# Editing a minibinder against an LPS-assembly lipoprotein

A helical leucine, flanked by a glutamine and a tyrosine, is the landmark of this site on the LPS-assembly lipoprotein of Candidatus Puniceispirillum sp. Our binder has 91 residues. Every effect described here rests on a computed assessment of a predicted structure, and nothing is measured.

Target sequence: MLASCSGVSIGALDSRVEADISSVAVIDTGGRAGQLYNRELRRALYVKGEASPAYDLTSTISVSSSSTLSVRGVTSTFKKMTMTAVFTLKKQDDGEVLLSDRVTADATLGTVSSLFGQDQSEAHARDRMAKLLAQRIVQQLQLYFLKNLDA

Starting binder: NEEDEEDEEEEYEELLEKIQKEFMKIFMKAYLEYRKKNGGKVDEEEFAEAMIEELFEFVEMVVKKYGLDPKEVYEMLAEQLVEMLEFLFSN

The landmark is target L143, contacted by M24 and F27 of binder helix 1 and by M84 and F87 of helix 3. Each mutant is built from the working design, the best so far, and compared with it.

## K to L at position 21

With K to L at position 21, association with the target is predicted to improve. In helix 1, K21 only grazes target Q135, whereas leucine packs against Q135, R136 and Q139 and makes a backbone hydrogen bond with Q139. The aliphatic stems of these polar residues probably suit a nonpolar partner. The binder also repositions, and its Q20 gains a hydrogen bond to target R136. We keep the edit.

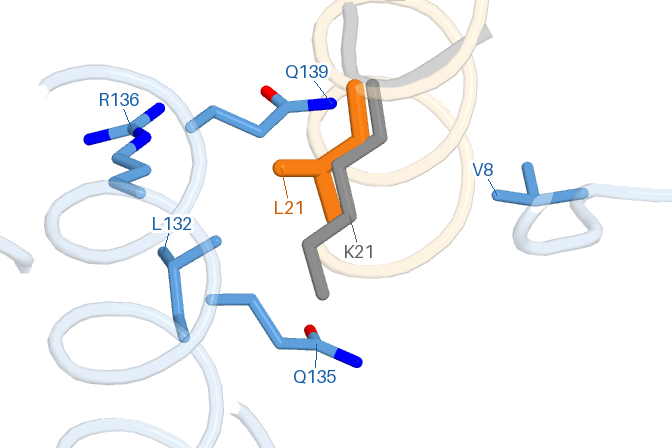
K to L at position 21 near target Q135, R136 and Q139, with the old binder overlaid on the new pose, the old side chain gray, the new orange and target residues blue. The close-ups each come from a single predicted structure, whose polar contacts are dashed; a bond that most other predictions lack is treated as absent in the text.

## L to M at position 88

With L to M at position 88 in place, the binder outperforms the working design in predicted binding. In helix 3, leucine packs only against target K147, while methionine also reaches L143 and L146. Its longer, flexible chain plausibly covers more of this hydrophobic patch. This edit is also carried forward.

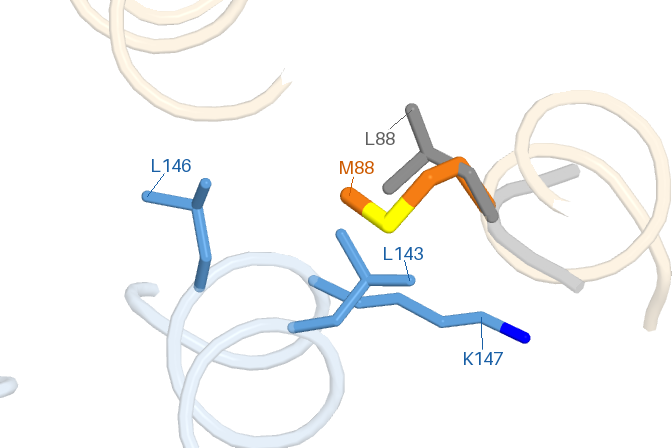
L to M at position 88, with target L143, L146 and K147.

## F to Y at position 87

With F to Y at position 87, the target is predicted to be engaged less well. Both rings contact target L143 and Y144, but tyrosine gives up L99 and packs against K147. The added hydroxyl may be unwelcome beside nonpolar L99. F87 stays.

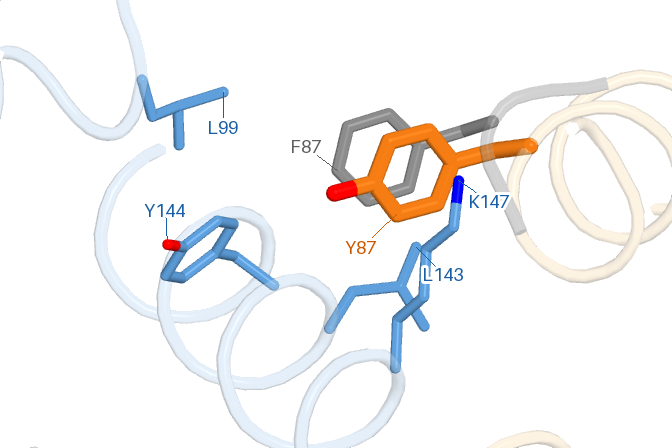
F to Y at position 87, with target L99, L143, Y144 and K147.

## M to N at position 24, K to T at 29, L to I at 32

Against the working design, M to N at position 24, K to T at 29 and L to I at 32 keep predicted affinity near baseline. N24 trades packing on target L143 for a hydrogen bond to Q139. T29 settles against target L13, which lysine only brushed, and I32 retains L13 and L146 but loses D14. Gains and losses may cancel, and none of the edits is kept.

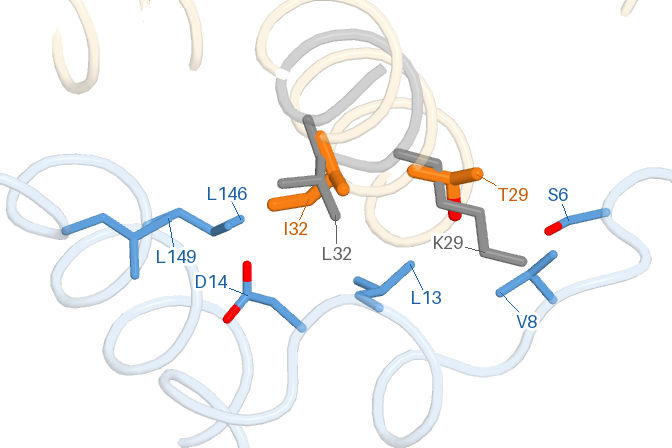
L to I at position 32 and K to T at 29, with target L13, D14 and L146.

## M to L at position 28

In the mutant with M to L at position 28, predicted recognition of the target is essentially intact. Leucine retains target Q142 and L143 but no longer reaches L13 or L146, so those contacts seem dispensable from this position. M28 remains.

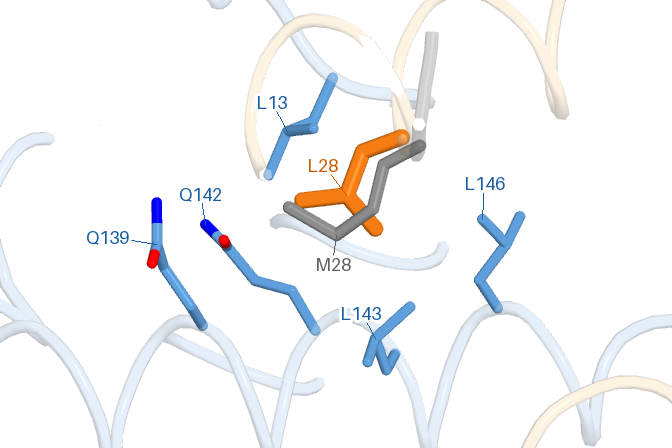
M to L at position 28, with target L13, Q142, L143 and L146.

## E to L at position 2, Y to L at 31, L to F at 32

With E to L at position 2, Y to L at 31 and L to F at 32, modelled association deteriorates sharply. Position 2 moves from skirting target V74 to S76 and F78 to packing on T111. L31 still meets target L146, but F32 keeps only D14, losing L13 and L146. The binder shifts, and its M88 also leaves L146. This mutant alone cannot apportion blame, and we discard it.

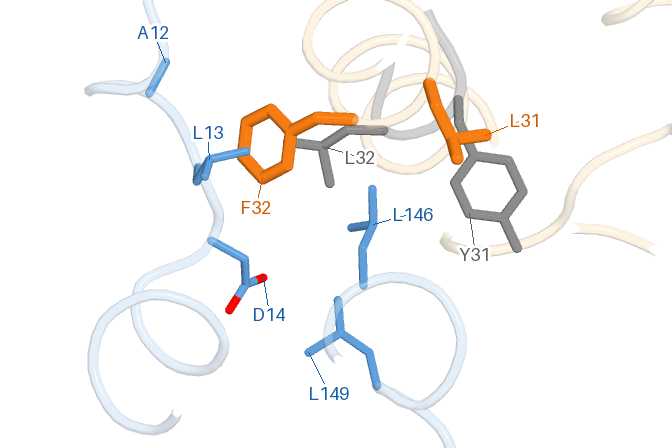
L to F at position 32 and Y to L at 31, with target L13, D14 and L146.

## L to F at position 32

With only L to F at position 32 in place, the binder falls far short of the working design in predicted binding. The ring contacts target D14 and L146 but loses L13, and binder E17 loses its salt bridge to target R128. Since isoleucine was tolerated alongside other edits, this spot probably prefers a compact aliphatic group. L32 stays.

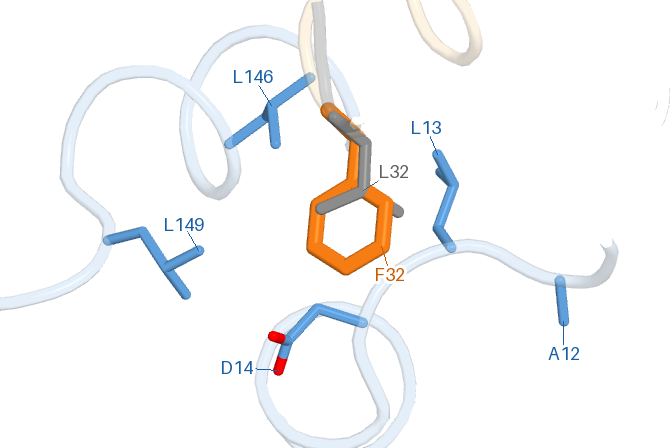
L to F at position 32, with target L13, D14 and L146.

## E to H at position 2, E to L at 9, Y to F at 31

With E to H at position 2, E to L at 9 and Y to F at 31, predicted engagement of the target is much worse. H2 hardly reaches target T111, L9 packs on T108 where glutamate only grazed it, and F31 still contacts L146. These contacts do not explain the drop. The edits are discarded.

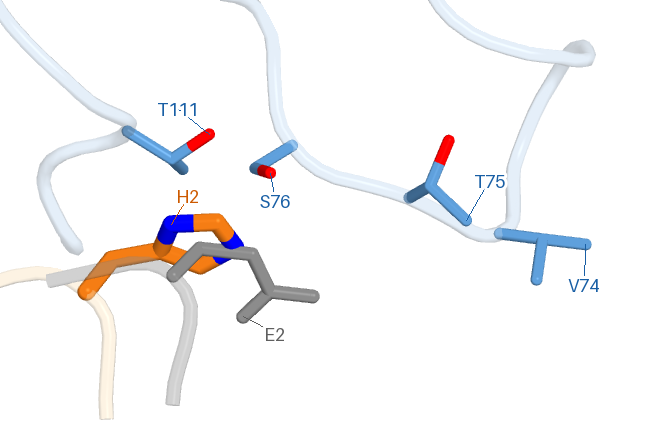
E to H at position 2, with target V74, T75, S76 and T111.

## E to L at position 5

Relative to the working design, E to L at position 5 leaves predicted affinity about level. Neither side chain makes lasting contact with the target, so the extra hydrophobic surface probably has nothing to pack against. The edit is not kept.

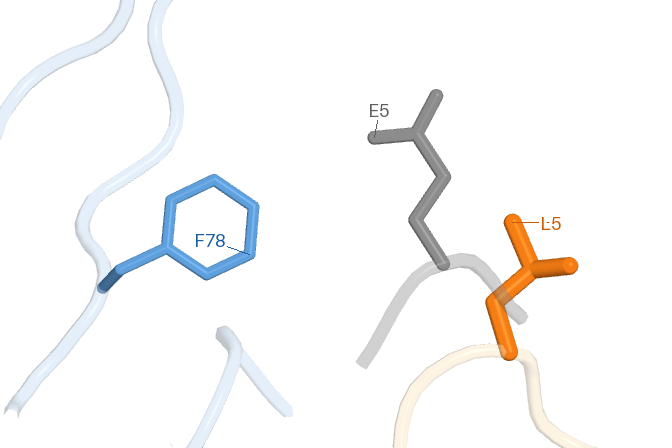
E to L at position 5, with target F78.

## Y to F at position 31

In the mutant with only Y to F at position 31, predicted recognition is far poorer. Both rings pack against target L146, but the binder shifts, and its Q20 and L21 lose target R136. The hydroxyl seems to matter, although no contact shows why. This edit could account for the earlier drop in the mutant containing F31. Y31 stays.

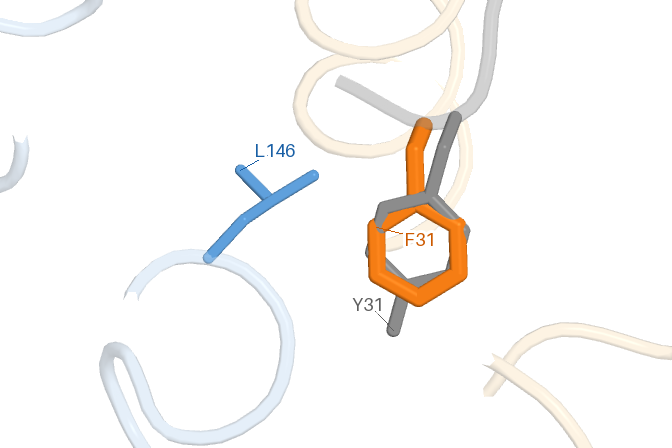
Y to F at position 31, with target L146.

## L to S at position 21

With L to S at position 21, association is predicted to deteriorate greatly. Leucine spans target L132, Q135, R136 and Q139, whereas serine scarcely reaches Q139. The binder moves, and its E17 and Q20 lose their polar links to target R128 and R136. Like the result with lysine, this suggests a need for nonpolar bulk. L21 stays.

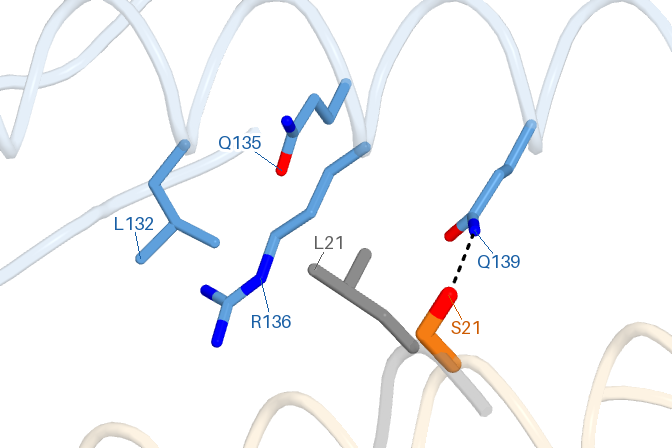
L to S at position 21, with target L132, Q135, R136 and Q139.

## E to D at position 6, M to Y at 24, R to H at 35

With E to D at position 6, M to Y at 24 and R to H at 35, the binder is predicted to underperform the working design by a wide margin. D6 loses packing on target L109 and the hydrogen bond to G110. Y24 adds hydrogen bonds to target Q139 and Q142, while H35 replaces a salt bridge to D150 with a hydrogen bond. The binder shifts, and its L21 loses most of its partners. Any of the edits could be responsible, and all are dropped.

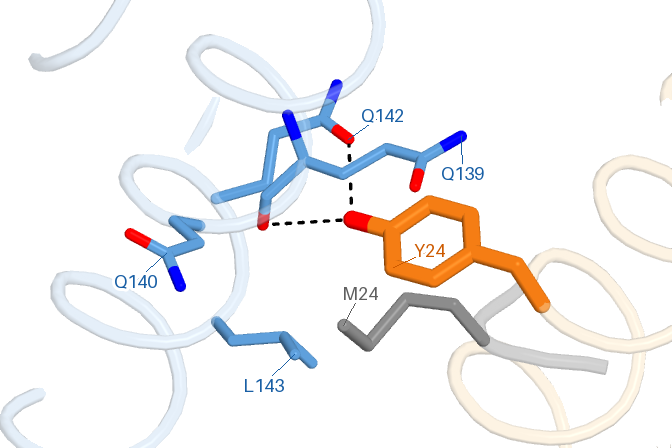
M to Y at position 24, with target Q139, Q142 and L143.

## E to N at position 5, E to L at 6, E to D at 17

With E to N at position 5, E to L at 6 and E to D at 17, the target is predicted to be engaged better. Position 5 still has no lasting contact. L6 packs on target L109 and G110, without glutamate's hydrogen bond. D17 keeps the salt bridge to target R128 and adds one to R136, while binder E13 gains links to T108 and R128. Better charge pairing may help, but no edit is isolated. All three join the working design.

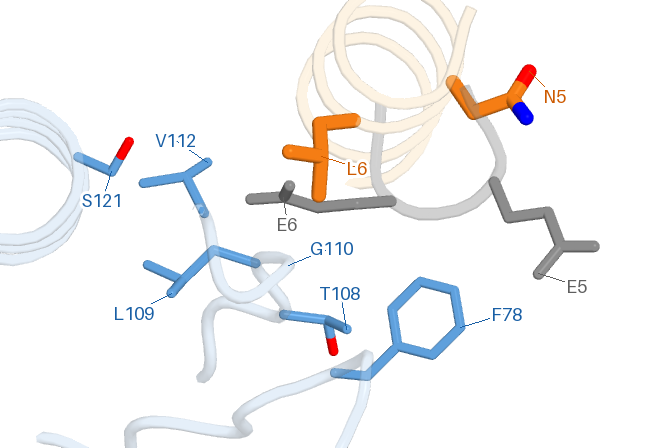
E to L at position 6 and E to N at 5, with target T108, L109 and G110.

## E to N at position 13, M to R at 24, E to Q at 33

With the working design as baseline, E to N at position 13, M to R at 24 and E to Q at 33 lower predicted affinity steeply. N13 loses the hydrogen bonds to target T108 and the salt bridge to R128. R24 leaves target L143 and hydrogen bonds to the backbone of Q135. Q33, previously out of contact, brushes target I10, and the binder shifts. Removing an acid and adding a base near target arginines is a plausible cause, but unproven. We keep none.

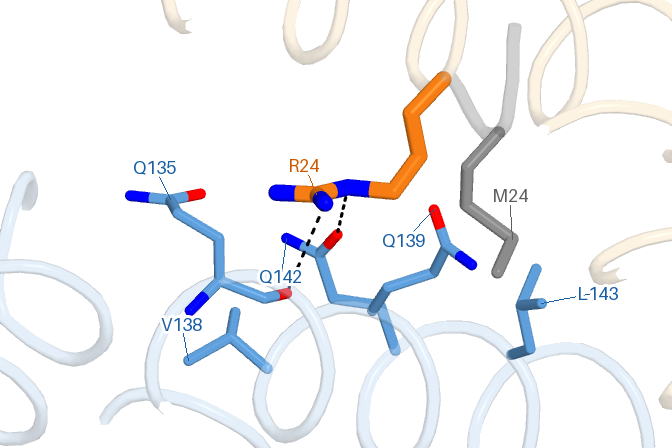
M to R at position 24, with target Q135, Q139 and L143.

## M to T at position 24

In the mutant with M to T at position 24, predicted recognition holds about steady. Like asparagine, threonine exchanges packing on target L143 for a hydrogen bond to Q139, apparently an even trade. M24 remains.

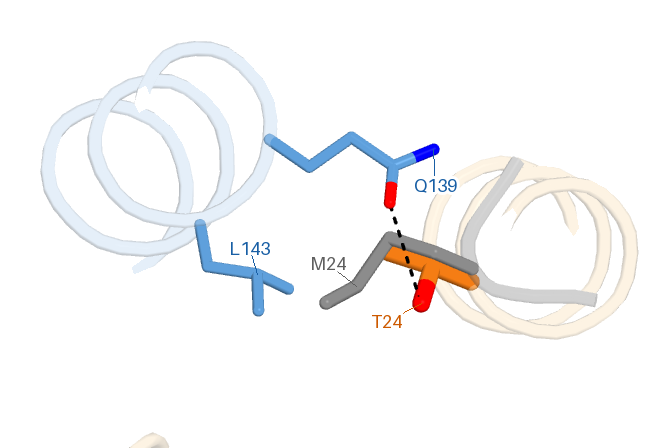
M to T at position 24, with target Q139 and L143.

## What this target wants

The best design carries N5, L6, D17, L21 and M88. It is predicted to bind far better than the start, with a confidently modelled interface.

Final binder: NEEDNLDEEEEYEELLDKIQLEFMKIFMKAYLEYRKKNGGKVDEEEFAEAMIEELFEFVEMVVKKYGLDPKEVYEMLAEQLVEMLEFMFSN

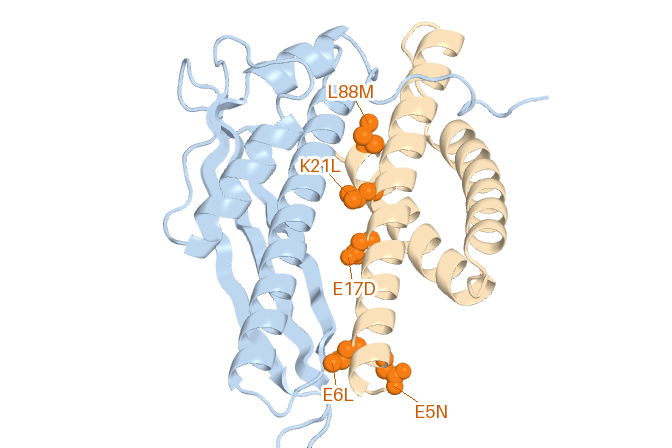
The final complex, with the target pale blue, the binder pale orange and changed side chains as orange spheres.

The predictions favor hydrophobic cover around target L143 and L146, with binder M88 for reach, F87 beside target L99, tyrosine at 31 and an aliphatic residue at 32. They favor leucine at binder position 21, against target L132, Q135 and Q139. With less certainty, they favor acids at 13 and 17 facing target R128 and R136, and L6 against the target strand at L109.

Binder position 24 accepts methionine or a small polar residue, 28 accepts methionine or leucine, and 5 seems indifferent. The predictions argue against serine or lysine at 21, phenylalanine at 31 or 32, and tyrosine at 87. Tyrosine and arginine at 24 are suspect too, though they appear only alongside other edits.